The binder covers a largely helical surface of a PRD domain-containing protein from Enterococcus. Aromatic and aliphatic side chains line one helix of this surface, and neighboring helices and loops add further nonpolar groups along with several charged ones. The binder is a helical miniprotein of 69 residues.

Target sequence: MFLDKLGERLGKYEIGTGVMVTGFYYCLYITMIRNKNGHIISLPRRIKEIDFSNETDFLLMSELIPLIKKEYGISIHQDEIIWLFLIIISKRTIDHIEQETVFLEKYNQWPEIDPVIESYFQLFNIDRKTNPILSTFLSAFFLGRKINNEMAPILNKLLNEEIIIIKGLYGLAYEKNRQFIQKNQPLLSFSEKYLEDIIASLTMYTEILFSYYSPKKTVLFLLEGNHLLVQLIKVQANQLLSKQYHVLFVPLHELTEERLNVEHVDLIVTNYRPYLLDYQLNKDYLLINRVPNRNDWVNIFTQLNPLLNSML

Starting binder sequence: MSELVEFLKEEAKGNPKAEKYAKELEKNEEKIFELTEQGPPEDYDEALEAAYEIELYYEATMSEARASQ

In silico complex, binder last:
Amino acid sequence: MFLDKLGERLGKYEIGTGVMVTGFYYCLYITMIRNKNGHIISLPRRIKEIDFSNETDFLLMSELIPLIKKEYGISIHQDEIIWLFLIIISKRTIDHIEQETVFLEKYNQWPEIDPVIESYFQLFNIDRKTNPILSTFLSAFFLGRKINNEMAPILNKLLNEEIIIIKGLYGLAYEKNRQFIQKNQPLLSFSEKYLEDIIASLTMYTEILFSYYSPKKTVLFLLEGNHLLVQLIKVQANQLLSKQYHVLFVPLHELTEERLNVEHVDLIVTNYRPYLLDYQLNKDYLLINRVPNRNDWVNIFTQLNPLLNSML
Amino acid sequence: MSELVEFLKEEAKGNPKAEKYAKELEKNEEKIFELTEQGPPEDYDEALEAAYEIELYYEATMSEARASQ
Repeated sequence: MFLDKLGERLGKYEIGTGVMVTGFYYCLYITMIRNKNGHIISLPRRIKEIDFSNETDFLLMSELIPLIKKEYGISIHQDEIIWLFLIIISKRTIDHIEQETVFLEKYNQWPEIDPVIESYFQLFNIDRKTNPILSTFLSAFFLGRKINNEMAPILNKLLNEEIIIIKGLYGLAYEKNRQFIQKNQPLLSFSEKYLEDIIASLTMYTEILFSYYSPKKTVLFLLEGNHLLVQLIKVQANQLLSKQYHVLFVPLHELTEERLNVEHVDLIVTNYRPYLLDYQLNKDYLLINRVPNRNDWVNIFTQLNPLLNSML
Repeated sequence: MSELVEFLKEEAKGNPKAEKYAKELEKNEEKIFELTEQGPPEDYDEALEAAYEIELYYEATMSEARASQ
């Protein structure tokens, strides 16, 4: 009877199945037996520092304490509810950027995640500043893996067959992610037992994420000419490119080798040959006519789209 | 055999892969009851691992059984 009532209340946490509710019952059963005999969970300090007082779902789960006391005479410690709540939310599938933003704001007790995410964007040559949706989703992914690792590393476990499939389908991406995770283990401190599981999860997640939120390539224009000509070229570039690409215009006096190395620039386009001579550019670049013609714009598109190149 | 295990075995019937997953779930349910049979588990992590394995194998069983229909 009690477990049936609990099932009805927890059914709203289902993500396409009743599986979360079923496993939760076994966790609750174990918790009740342990607390009956004076064994209480020891939460990591950073978990205890999270403020749950504004979490409606946490407050609903806290009603288990008086219910279990009434039905079974067992006193459940408040920290057990924190534990059970975090097990539930650690398994949720997140499709909504707003929910992931709230998750990051409320639960991130690990400031070391941020430099790891910055390094991940650098690995893929993606400008984090112009890709806030990707930044939020990836940060929330790593936070979820970190919470799981701190609670119980098994919470990051996948089925072995799933890992084998991901290695087979996305072997290059898997290996790239494996090297990244291993390099960043001093900051991440994931248990070695489930490290392969985390790498496979990251690989699946980024393949999904990049299919929905393809990062825009950045094109930097270095333009010379009279004021009206430069403005006309800027208008043309924005009309032709800005739907698909992040378009930047930088005046000569602001251009430095340092700025190019910090900015995630995929192509430099200039109508003024001396820019190419004055800077030691280690980026792809394209010289166009003073007034770009149709072939100049075609060349820009071809250079930015590797798929068109491979198809030709 | 629990009602959960009976349900899963019926859903998995005729699918060897789904049947394997349902058996793994049953093993973990038995492990939880063995761990708790003589009092509270001294190793909370072992009991939690078995509970989490139940979650994994339930989803695997249902996904595999439904994909073959």

All structures and binding outcomes described here come from computation, and none has been measured.

In the starting model, binder helices 2 and 3 form most of the interface, lying against target Y26, Y29, I30 and R34. Helix 3 also reaches target M20, G23, K91 and the stretch from A152 to L159. Each mutant is made from, and compared with, the parent sequence, meaning the best design up to that point. Substitutions always refer to the binder.

## Mutant 1: E29F/F33I/G39Q

E29F/F33I/G39Q is predicted to bind worse than the starting design. In helix 2, binder E29 packs against target Y26 and forms a hydrogen bond with it, whereas phenylalanine can only pack. Binder F33 rests on target Y29, but isoleucine makes no lasting contact, and the hydrogen bond from binder T36 to that tyrosine also disappears. Loop position 39 stays clear of the target with either residue. The helix 2 losses are a plausible cause, although the effects of the substitutions cannot be separated.

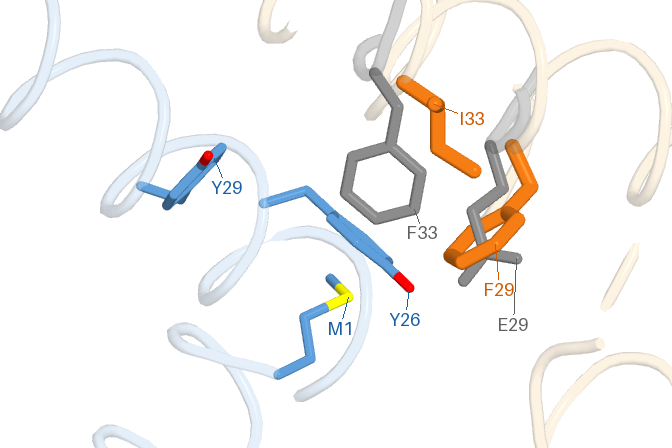
E29F and F33I beside target M1, Y26 and Y29, with old side chains in gray, new ones in orange and target residues in blue. The close-ups each come from a single predicted structure, whose polar contacts are dashed; the description keeps to bonds found in a majority of the models.

## Mutant 2: Y58I

Y58I is a poorer predicted binder. The original tyrosine, in helix 3, has no persistent contact with the target. Isoleucine reaches target T22, while binder L4 loses touch with target Y26. This exchange does not clearly explain the result, and the tyrosine may instead matter for the binder's own packing.

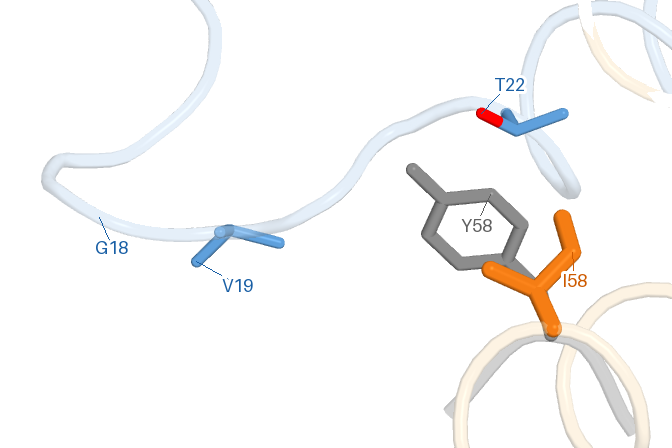
Y58I near target G18, V19 and T22.

## Mutant 3: I54K

I54K is predicted to diminish binding greatly. Binder I54, in helix 3, lies against the ring of target Y26, and with lysine the complex can no longer be modelled reliably. A likely reason is the cost of placing a charged group, which needs water or a polar partner, in a nonpolar contact.

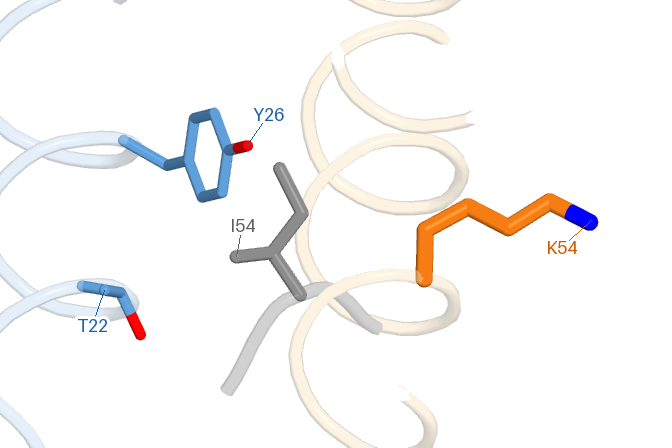
I54K near target T22 and Y26.

## Mutant 4: E29Q/F33T/E55D

The combination E29Q/F33T/E55D is computed to be unfavorable. Glutamine at binder position 29 preserves both the packing and the hydrogen bond with target Y26. Threonine at 33 fails to reach target Y29, and binder T36 again loses its hydrogen bond there. In helix 3, binder E55 touches target M20, G23 and K91 and bonds to the G23 backbone, whereas aspartate in this model touches only M20. With losses in both helices, no single substitution can be held responsible.

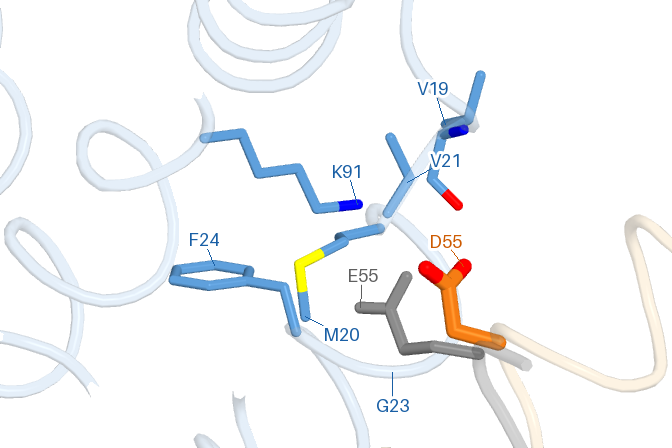
E55D among target V19, M20, V21, G23, F24 and K91.

## Mutant 5: E55K

E55K is predicted to bind far worse. The contacts of binder E55 give way to a model with no dependable binding arrangement. Lysine cannot accept a hydrogen bond from the backbone of target G23, and it would bring a positive charge close to target K91. Both considerations suggest that this site suits an acidic side chain.

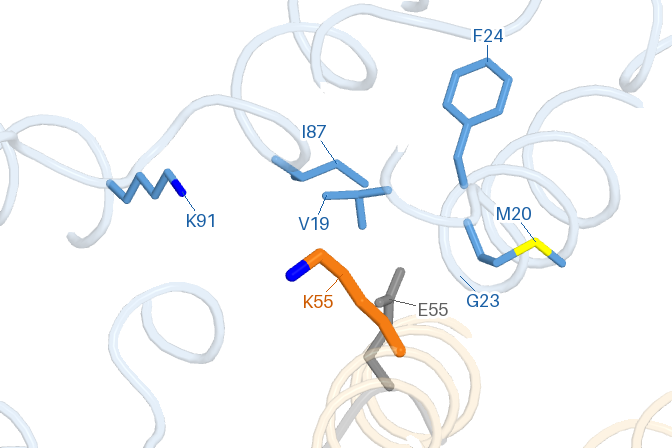
E55K near target M20, G23, F24, I87 and K91.

## Mutant 6: Y21F/E49Q/L56R

Y21F/E49Q/L56R ranks far lower than the parent sequence. In the parent, binder Y21 forms a hydrogen bond with target E161, binder E49 lies against target I154, and binder L56 against target K157. The mutant's position on the target is too uncertain to assign contacts. Phenylalanine lacks the hydroxyl that bonds to E161, glutamine removes a negative charge, and arginine could repel K157, but their separate contributions are unknown.

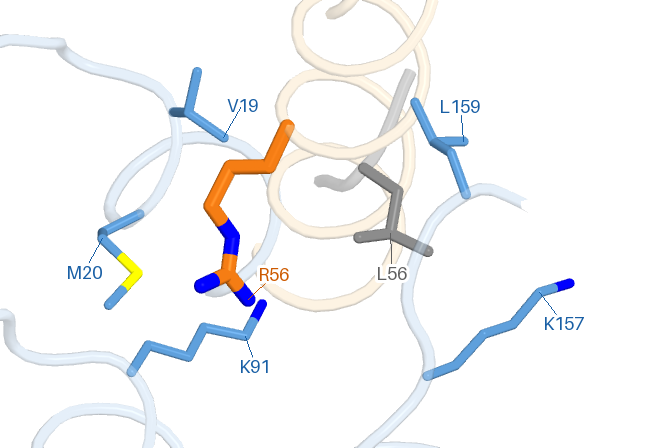
L56R, with the mutant superimposed on the parent's pose, near target M20, K91, K157 and L159.

## Mutant 7: E55D

On its own, E55D is predicted to boost binding, and it becomes the parent sequence. Where glutamate bonds to the backbone of target G23, aspartate bonds to the backbone of V21, T22 and G23 and forms a salt bridge with target K91. It still packs against target M20 and G23.

The shorter side chain appears to hold its carboxylate well against the start of the target helix, where backbone NH groups lack partners within the helix. This arrangement is absent in mutant 4, so it may depend on the rest of the interface. That mutant's poorer predicted binding more likely reflects its helix 2 substitutions.

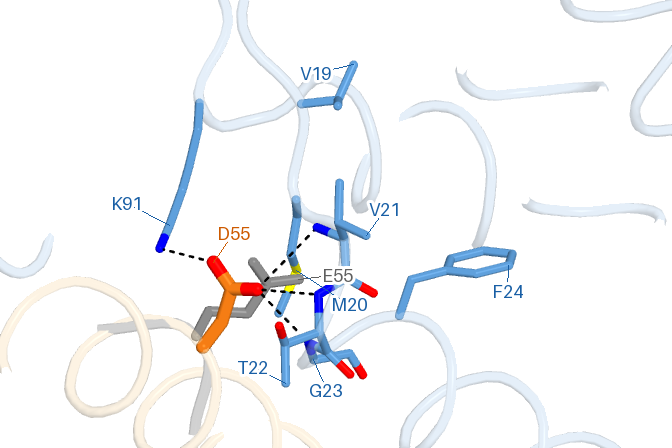
E55D beside target M20, V21, T22, G23 and K91.

## Mutant 8: L25F

Added to the E55D parent, L25F is computed to be strongly unfavorable. Binder L25, in helix 2, has no stable target contact, while phenylalanine reaches target T22 and Y26. Farther along the interface, binder P40 separates from target I33 and R34, and binder P41 from R34. In this background, the larger ring may gain its local contacts at the expense of the fit around the two prolines.

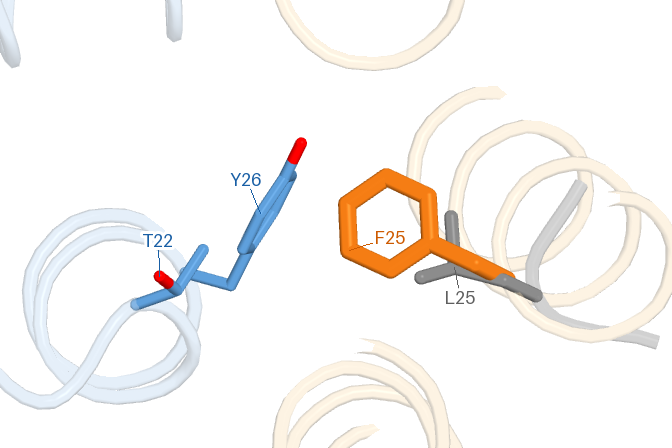
L25F beside target T22 and Y26.

## Mutant 9: E59H

E59H is predicted to bind worse. In the parent sequence, binder E59 in helix 3 forms a salt bridge with target K91, which histidine only grazes. Binder D55 also loses its packing against target G23. Since histidine cannot supply a negative charge, the result suggests that K91 favors a second acidic partner alongside D55.

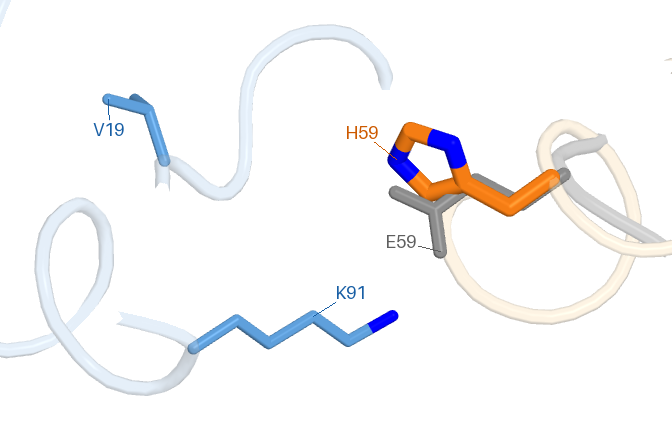
E59H near target V19 and K91.

## Mutant 10: D43S/L48F/A65V

D43S/L48F/A65V is a better predicted binder, and all three helix 3 substitutions are carried forward. Binder L48 contacts target W83, I87 and I154, whereas phenylalanine lies against C27, I30, R34 and W83, a largely nonpolar patch suited to a broad ring. Positions 43 and 65 have no sustained target contact before or after.

The surrounding interface also shifts. Binder Y44 gains a hydrogen bond to target N37 and binder P41 meets target H39, while binder P40 leaves target I33 and R34. L48F is the most visible change, but it is not tested alone and cannot be assigned the gain.

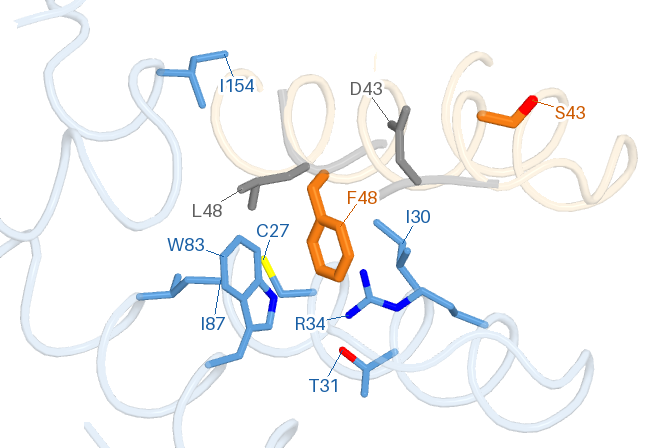
L48F and D43S with target C27, I30, R34, W83, I87 and I154.

## Mutant 11: A47E

A47E is predicted to diminish binding sharply. Binder A47, in helix 3, sits against target I30. Glutamate keeps this contact and adds a salt bridge to target R34, but binder F48 loses its contact with R34 and binder Y44 its hydrogen bond to target N37. The new charge pair probably does not compensate for crowding these neighbors and placing a carboxylate beside a nonpolar residue.

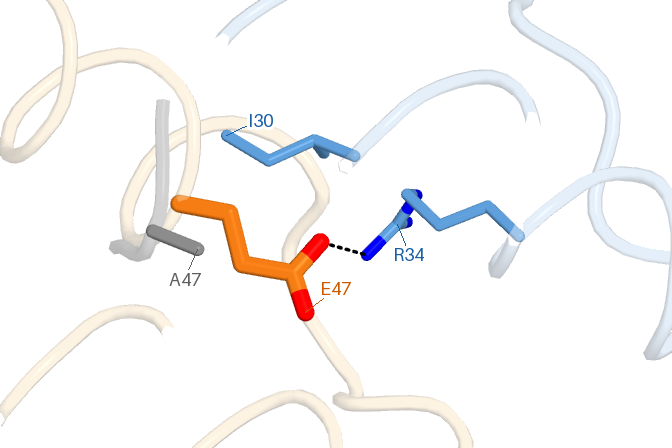
A47E beside target I30 and R34.

## Mutant 12: F33K

With F33K, the design ranks lower. Phenylalanine packs against target Y29, while lysine touches target M1 instead. As with isoleucine and threonine in the earlier combinations, the contact with Y29 is lost. Here the substitution stands alone, giving more direct evidence that the ring contributes.

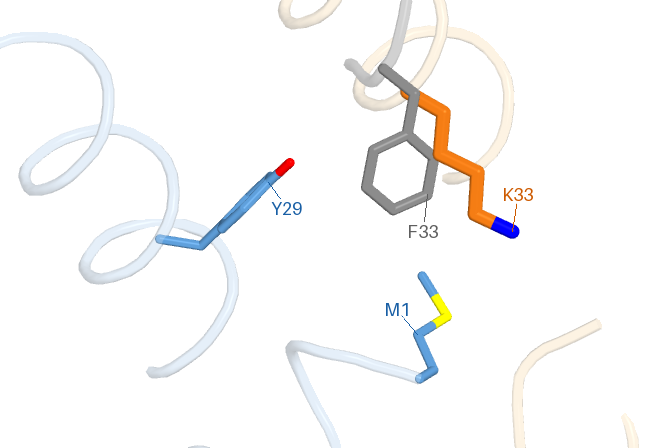
F33K near target M1 and Y29.

## Mutant 13: L25F

Introduced into the parent that now includes D43S/L48F/A65V, L25F is predicted to bind better and is retained. As in mutant 8, phenylalanine reaches target T22 and Y26, which leucine does not. This time binder F33 also gains contact with target Y26, and binder T36 with target I33, although binder L4 leaves target Y26 and binder I32 leaves target Y29.

The local contacts of F25 are the same in both mutants, so they cannot explain the reversal. One possibility is that this parent, having already given up the P40 contacts, accommodates the ring at less cost. A substitution's predicted effect can therefore depend on the sequence around it.

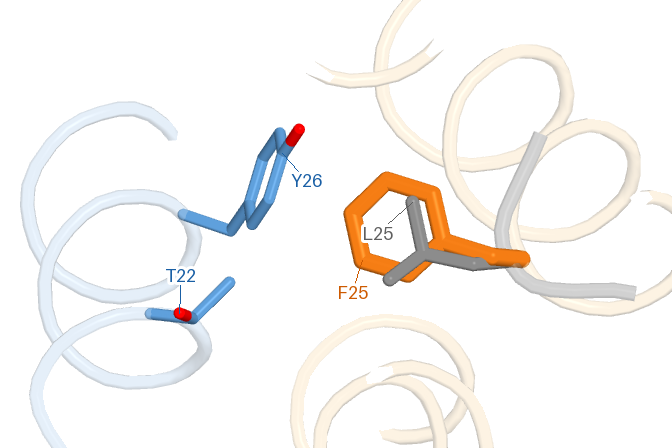
L25F next to target T22 and Y26.

## Mutant 14: A51F

A51F is a much poorer predicted binder. Binder A51, in helix 3, touches target Y26, and phenylalanine extends to target G23, C27 and I87 as well. However, binder Y52 loses its packing against target C27 and its hydrogen bond to target W83, and binder F33 leaves Y26. The ring seems to compete for space that Y52 already uses, so its added contacts displace existing ones.

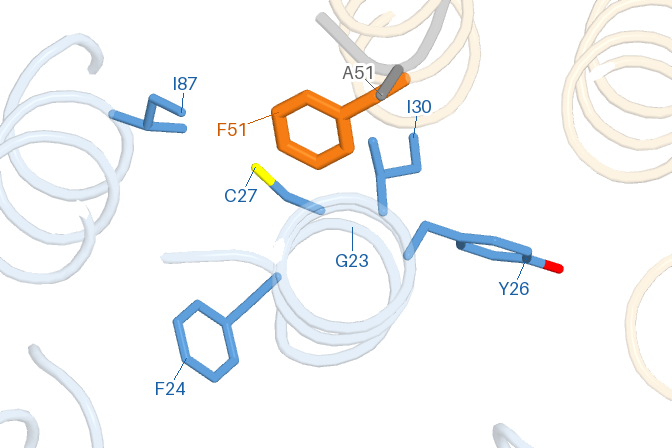
A51F among target G23, Y26, C27, I30 and I87.

## Mutant 15: F33L

F33L is computed to be highly unfavorable. Binder F33 now spans target Y26 and Y29, while leucine makes only marginal contact with Y29. Binder Y52 also loses its interactions with target C27, W83 and I87. Nonpolar character alone appears insufficient at position 33, where every replacement tried lacks the flat aromatic face of phenylalanine.

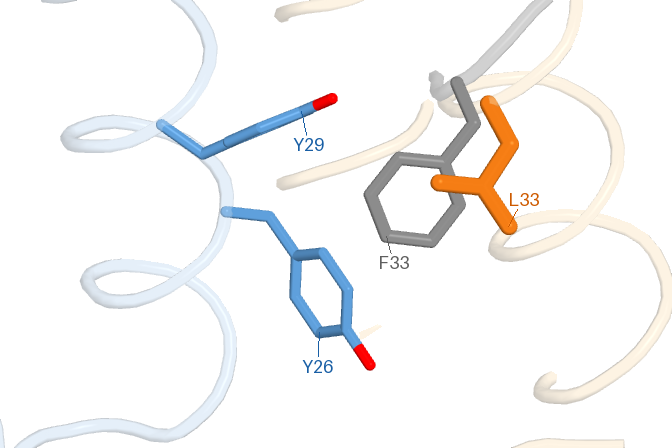
F33L beside target Y26 and Y29.

## Mutant 16: E29I

E29I is predicted to bind much worse. Isoleucine still packs against target Y26 but cannot form the hydrogen bond made by glutamate. Binder F25 also loses contact with Y26, and binder T36 with target I33. The result, consistent with mutant 1, suggests that position 29 needs a polar partner for the tyrosine. Glutamine preserves that bond in mutant 4, but its effect alone is untested.

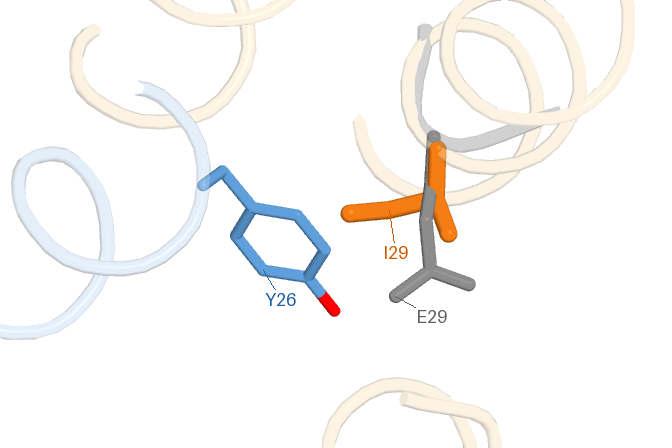
E29I beside target Y26.

## The final design

The best design overall is mutant 13, which carries L25F/D43S/L48F/E55D/A65V. It is predicted to bind far better than the starting design, and its interface is modelled with confidence.

Final binder sequence: MSELVEFLKEEAKGNPKAEKYAKEFEKNEEKIFELTEQGPPESYDEAFEAAYEIDLYYEATMSEVRASQ

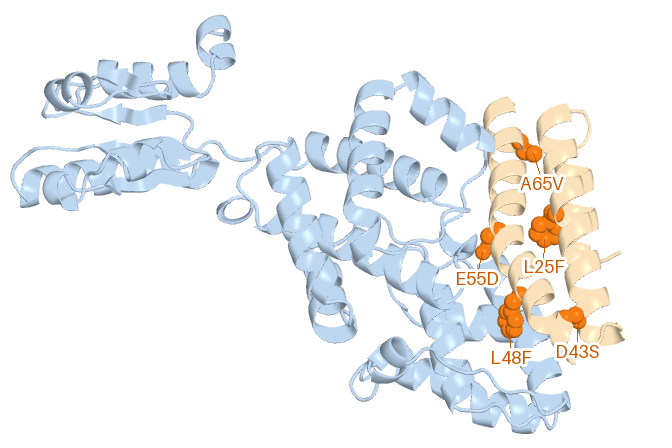
The final complex, with the target in pale blue, the binder in pale orange and side chains that differ from the start as orange spheres.

## What the predictions favor

The predictions favor close nonpolar packing around target Y26, Y29 and I30, using an aromatic ring at binder position 33, a nonpolar side chain at 54 and small residues at 47 and 51. Binder F48 and Y52 cover the adjoining surface around target C27, although their individual contributions are not isolated. Phenylalanine at 25 is favored only in the background containing D43S/L48F/A65V.

The preferred polar groups have specific partners. Binder E29 bonds to target Y26, aspartate at 55 meets the backbone around target G23, and an acid at 59 is favored near target K91. The final model also keeps the hydrogen bond from binder Y21 to target E161 and the contact of binder L56 with target K157, neither of which is tested separately.

The predictions disfavor lysine at binder positions 54 and 55, a purely nonpolar residue at 29, and loss of the ring at 33 or the tyrosine at 58. They also disfavor glutamate at 47 and phenylalanine at 51, each of which makes new contacts while disrupting those of its neighbors.